Side-chain replacements in a minibinder against FAD synthase

Target, FAD synthase: MDQKKTKVLMFGTFDILHPGHIKIFSEAAKLGDELYVVVARDATVEKVKGRKTHYDEQTRLMHIRAVTCITKVMLGSLDDKYAILDIVKPDIIALGYDQKFFIDKLEEELVKRNLKTKIIHLGPYKPQIYKSSKIRAKLDSNA

Starting binder: QLKFESPEEKMLNLMAIQNLEKDYPKEFKKAYKASKKDSDEARKLMQKLHKKAYFKLLEEWRSQ

All structures were computed models of the binder with its target, and all binding outcomes were predicted from them, not measured.

1. Swapping in R43V was predicted to leave the design a weaker binder of the target. Binder R43, on helix 3, had lain at the edge of contact with target R65, I70 and T71. With valine the binder could not be placed reliably, so there were no new contacts to compare. A short, branched side chain may have lacked the reach this site needed. The starting design remained the running best.

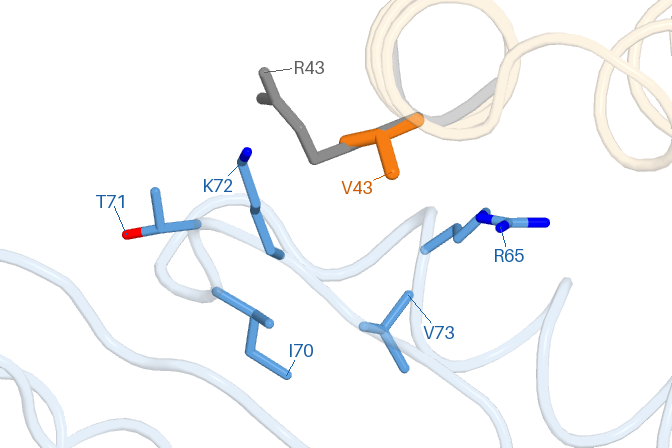
R43V laid onto the earlier pose near target R65, I70 and T71, with the old side chain gray, the new one orange and target residues blue. Only one of the repeated predictions is pictured each time, with dashes for its possible hydrogen bonds; a bond that most other predictions lack is treated as absent in the text.

2. For the binder in complex with the target, F28L was computed to be an affinity-reducing change. Binder F28, on helix 2, had rested against target M62, and the leucine candidate gave no dependable model of the complex. Aromatic rings often pair well with methionine, which suggested that hydrophobic character alone was not enough here. F28 stayed.

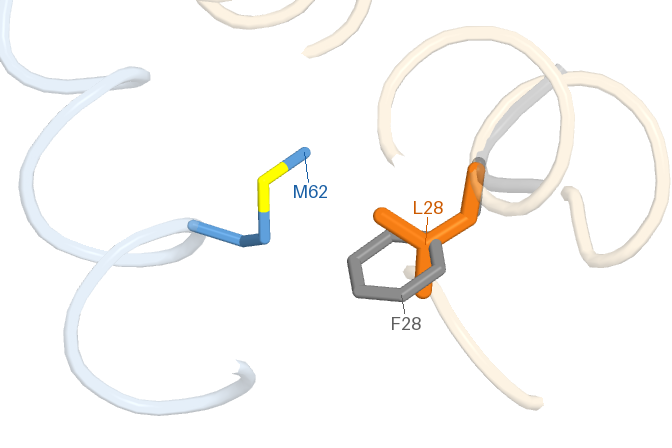
F28L laid onto the earlier pose, beside target M62.

3. In complex with the target, the S39M candidate was predicted to bind less favorably than the running best. Binder S39, on helix 3, had only grazed target R65, and the binding arrangement became uncertain with methionine. The longer, nonpolar side chain might have crowded that charged arginine, although no contacts were available to confirm it. The replacement was dropped.

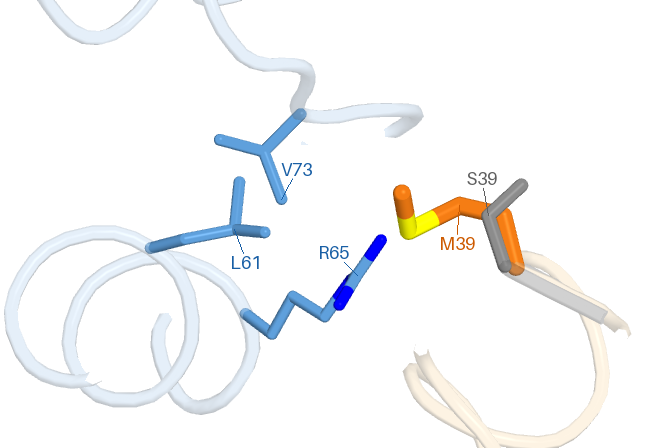
S39M overlaid on the earlier pose, with target L61, R65 and V73.

4. In the L14M candidate, the predicted interaction with the target was preserved. On binder helix 1, methionine met the same patch as leucine had: target L17, H18, P19 and I22. Elsewhere, binder M15 gained contact with target I135 and R136, and binder Q64 with target K138, without a net benefit. The two similarly sized hydrophobic side chains appeared interchangeable, and the running best was unchanged.

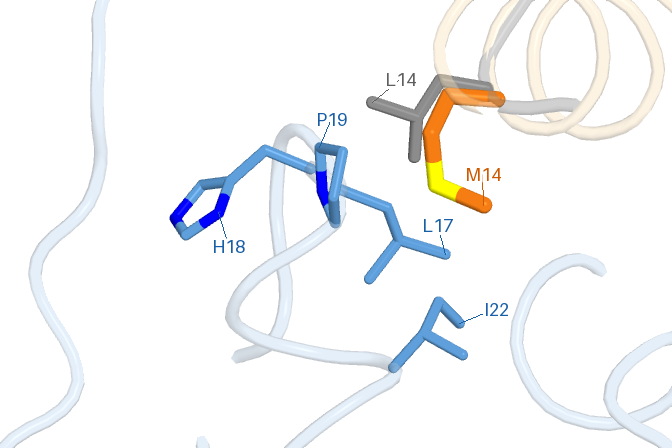
L14M with the old binder laid onto the new pose, among target L17, H18, P19 and I22.

5. Q47Y, binder against the target: a predicted regression from the running best. Binder Q47, on helix 3, had sat against target A66 and T68, whereas the tyrosine candidate had no trustworthy placement. A rigid ring probably fitted this stretch less well than a flexible side chain ending in a small polar amide. Glutamine was retained.

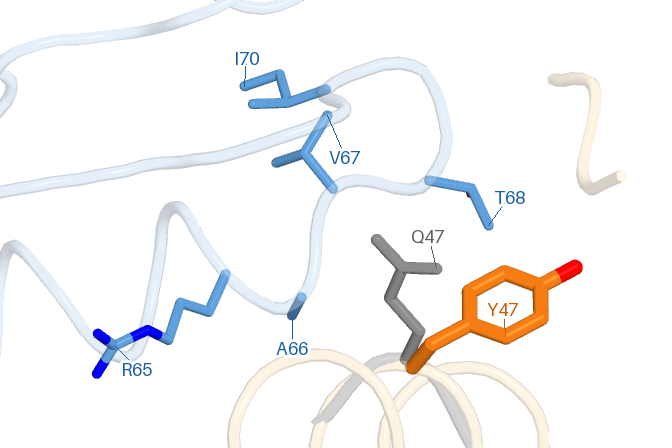
Q47Y laid onto the earlier pose, near target A66, V67, T68 and I70.

6. Swapping in L14A was predicted to make the design a much stronger binder. Alanine kept the helix 1 contacts with target L17, H18 and I22 but no longer reached target P19. Binder K10 now met target P19 and K23, and binder N13 met target I22, while binder S35 lost its hydrogen bond to target R65. The small methyl group plausibly let the helix settle closer than leucine or methionine had allowed, bringing its neighbors into contact. This candidate became the running best.

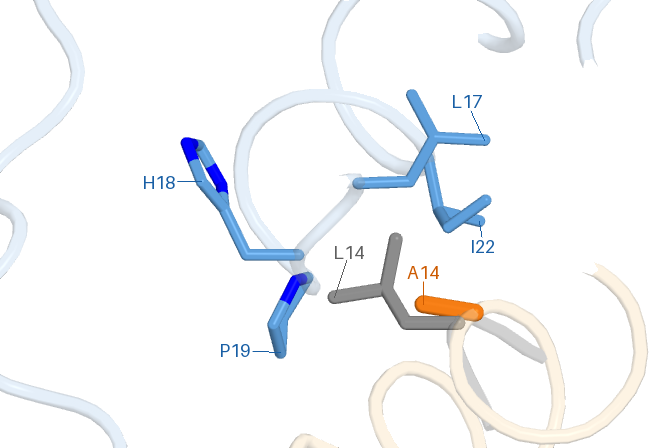
L14A with the old binder laid onto the new pose, among target L17, H18, P19 and I22.

7. In the modeled complex, N13L was a strongly affinity-reducing change. Binder N13, on helix 1, had packed against target I22, but leucine only brushed it. Placing a hydrophobic side chain near an isoleucine therefore did not guarantee a closer fit. That modest loss of contact did not explain so large a decline. N13 was kept.

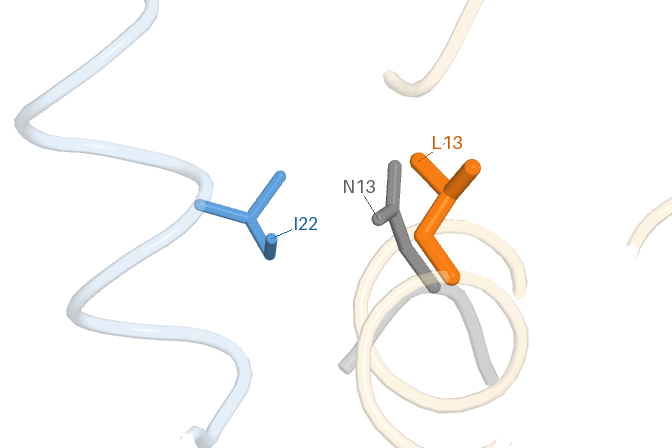
N13L beside target I22.

8. The Y32K candidate was computed to bind about as favorably as the running best. Binder Y32, on helix 2, had lain against target Q58 and M62, whereas lysine made only glancing contact with target Q58, T59 and M62. The hydrogen bond from binder S35 to target R65 returned. Either it offset the lost packing or the ring had contributed little. The replacement was not carried forward.

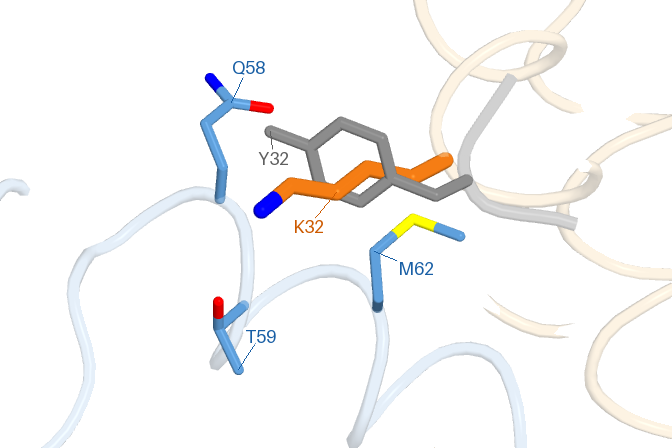
Y32K with target Q58, T59 and M62.

9. In the Q18H candidate, the computed interaction with the target was weakened. Binder Q18, on helix 1, had contacted target I16, L17 and Y55 and hydrogen-bonded to the target L17 backbone. Histidine kept most of this, exchanging the packing against target Y55 for a hydrogen bond. However, binder A14 lost contact with target L17, and binder I17 with target A66. The stiffer ring may have satisfied its own partners at some expense to neighboring packing. Q18 stayed.

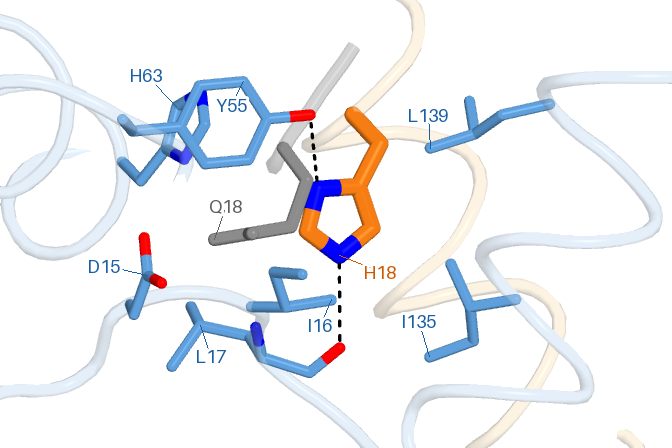
Q18H among target I16, L17, Y55 and H63.

10. I17W, binder against the target: a large predicted regression from the running best. Binder I17, on helix 1, had nestled among target L17, H63 and A66, bridging a loop and a helix of the target. No reliable complex emerged with tryptophan. Its double ring was probably too large for a space that suited a compact hydrophobic side chain, and the candidate was set aside.

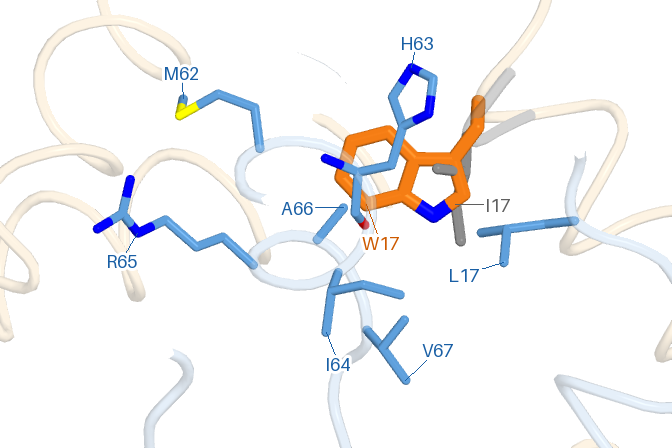
I17W overlaid on the earlier pose, with target L17, M62, H63 and A66.

11. Swapping in R43E left the design a weaker predicted binder. In the running best, binder R43 lay along target R65 and hydrogen-bonded to the backbone of target T71. Glutamate only skimmed target R65, T71 and K72, and binder Q47 lost a hydrogen bond to the target V67 backbone. A negative charge might have seemed suited to these basic neighbors, but glutamate, like valine, lacked arginine's length and hydrogen-bond donors, which appeared to matter more. R43 was retained.

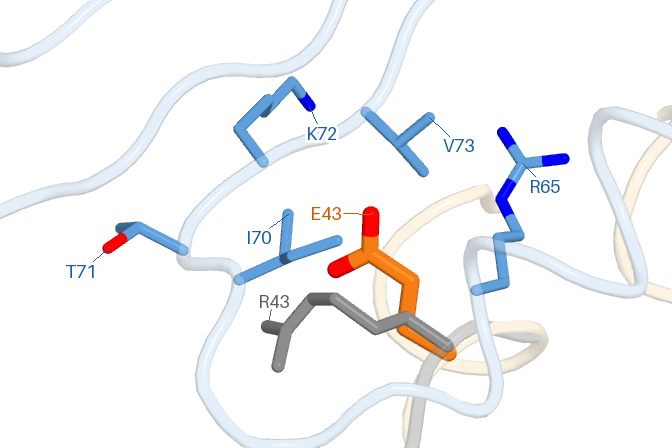
R43E near target R65, T71 and K72.

12. For the binder in complex with the target, S35G was predicted to be an affinity-enhancing change. Binder S35, on helix 2, had made marginal contact with target M62 and R65, and glycine kept only a light touch on the latter. The gain appeared nearby, where binder S39 formed a hydrogen bond to target R65. Removing the side chain may have made room for that pairing. S35G joined L14A in the running best.

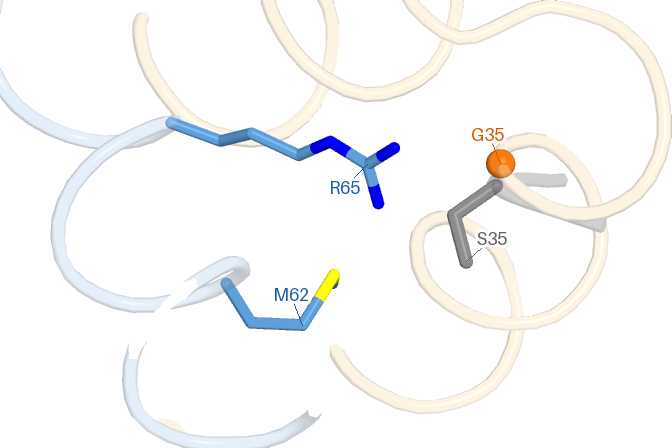
S35G with target M62 and R65.

13. In complex with the target, the Y32H candidate was predicted to bind about as well as the running best. Histidine rested on target M62 as tyrosine had, and binder Q47 gained a hydrogen bond to the target T68 backbone with no evident advantage. Together with the lysine result, this suggested that binder position 32 tolerated quite different side chains. Y32 remained in place.

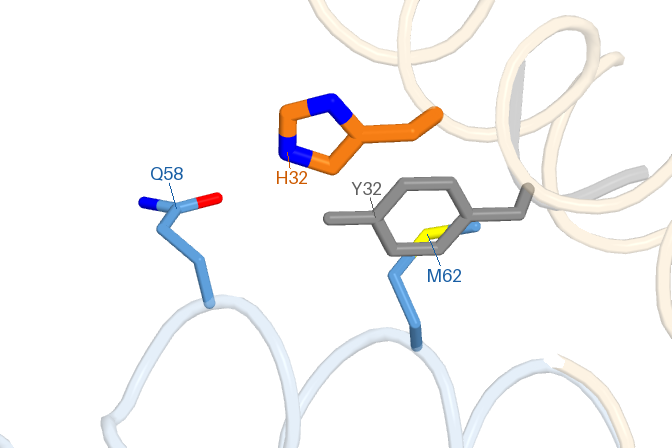
Y32H beside target Q58 and M62.

14. With Q18H, now made in the design carrying S35G, the predicted interaction was preserved. Binder Q18 had packed against target I16 and L17, with hydrogen bonds to the target's L17 backbone, Y55 and H63. Histidine lost the bond to target H63, kept the others and added packing against target Y55, while binder A14 lost contact with target L17 and I22. Neighboring packing thus suffered again, and the contacts did not make clear why the outcome differed from candidate 9. Glutamine was kept.

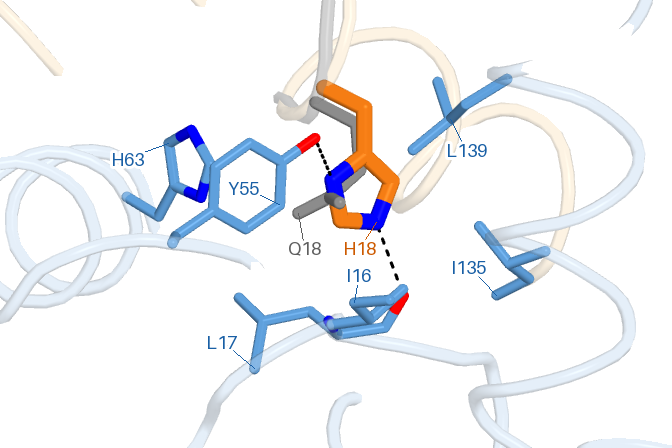
Q18H with the old binder laid onto the new pose, near target I16, L17, Y55 and H63.

15. F4W, binder against the target: no appreciable predicted change from the running best. Binder F4, in the loop before helix 1, had scarcely reached target K30, and tryptophan found no consistent partner on the target. At such a peripheral position, a larger ring apparently had little to gain or disturb. The replacement was not adopted.

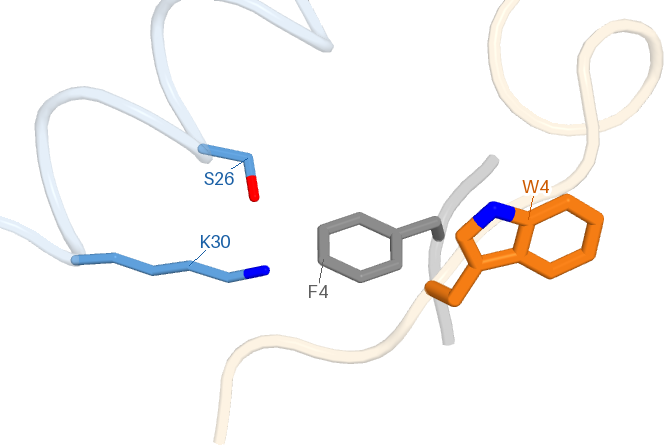
F4W with target S26 and K30.

16. Swapping in M46F was predicted to leave the design a far weaker binder. Binder M46, on helix 3, had fitted against M62, R65 and A66 on one face of a target helix. The phenylalanine candidate could not be positioned with any certainty. Methionine's unbranched chain could presumably bend to follow that surface, where a broad, rigid ring could not. M46 stayed.

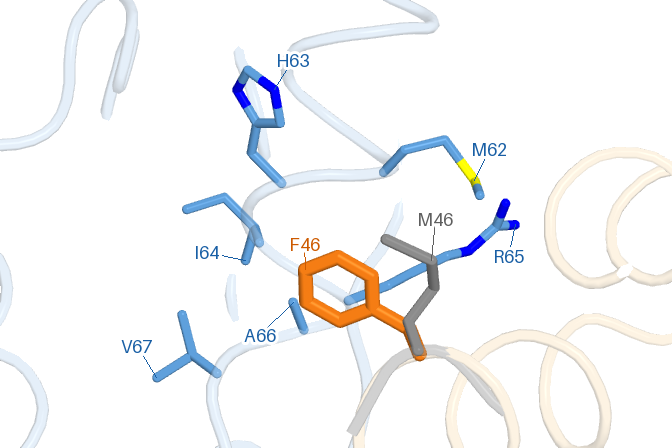
M46F laid onto the earlier pose, among target M62, R65 and A66.

17. In the modeled complex, F28Y was an affinity-enhancing change. Tyrosine kept the contact between binder helix 2 and target M62, and binder Q18 gained packing against target H63. Set beside the leucine result, this supported a preference for an aromatic ring here. The added hydroxyl showed no hydrogen bond to the target, so its benefit was not directly explained and may have come from a small shift in seating. F28Y was carried into the running best with L14A and S35G.

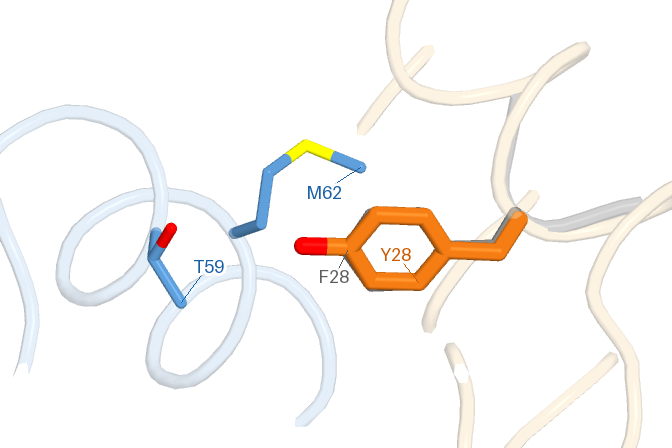
F28Y beside target T59 and M62.

18. The M46R candidate was predicted to bind much less favorably than the running best. Binder M46 had again lain against target M62, R65 and A66, and arginine yielded no credible bound arrangement. Although flexible, it would have brought a bulky positive group onto a largely nonpolar patch beside target R65. As with phenylalanine, the site seemed to require something both slender and hydrophobic. The candidate was dropped.

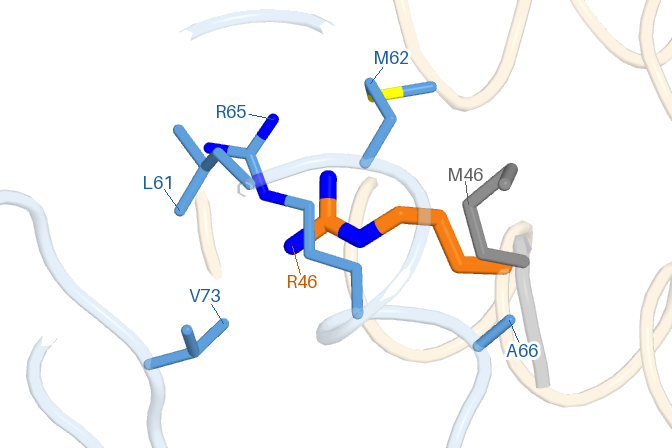
M46R overlaid on the earlier pose, with target L61, M62, R65 and A66.

19. In the R43W candidate, the predicted interaction with the target was greatly weakened. Tryptophan still packed against target R65 and T71, but its hydrogen bond went to the backbone of target I70 in place of T71. Binder Q47, a turn further along helix 3, lost its packing against target A66 and V67. The bulky ring may have displaced that neighbor, and all the replacements at binder position 43 pointed to a need for a long, flexible hydrogen-bond donor. R43 was retained.

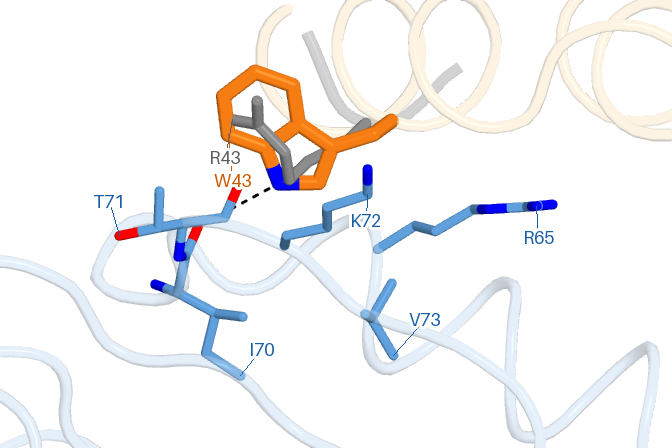
R43W near target R65, I70 and T71.

The best design overall was candidate 17, which carried L14A, F28Y and S35G. It was predicted to bind far better than the starting design, and its interface was modeled with confidence.

Final binder: QLKFESPEEKMLNAMAIQNLEKDYPKEYKKAYKAGKKDSDEARKLMQKLHKKAYFKLLEEWRSQ

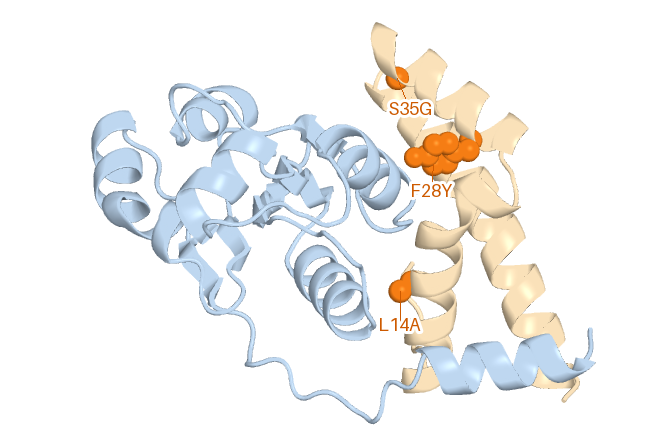
The whole final complex, with the target pale blue, the binder pale orange and the replacements L14A, F28Y and S35G marked by orange spheres.

On binder helix 1, the predictions favored a close fit to the target surface around L17, H18, P19 and I22. This meant a small alanine at binder position 14, asparagine over leucine at 13, and a compact hydrophobic isoleucine at 17. Glutamine at binder position 18 supplied a hydrogen bond to the target L17 backbone, and histidine at best matched it.

Around target M62, R65 and A66, they favored an aromatic ring at binder position 28, preferably tyrosine, and a slender methionine at 46. Glycine at binder position 35 and serine at 39 suited the space beside target R65. Binder R43 and Q47 provided flexible polar side chains that reached the target backbone at V67, I70 and T71. Binder H50 also hydrogen-bonded to the target A66 backbone, and binder M11 and W61 packed around target I135, but these positions were not varied.

The predictions disfavored large rings at binder positions 17, 43, 46 and 47, arginine at 46, a short or acidic side chain at 43, methionine at 39 and leucine at 28. Binder positions 4 and 32 were indifferent to the replacements tried. Overall, predicted binding benefited from side chains that left their neighbors room to reach the target, and seldom from added bulk.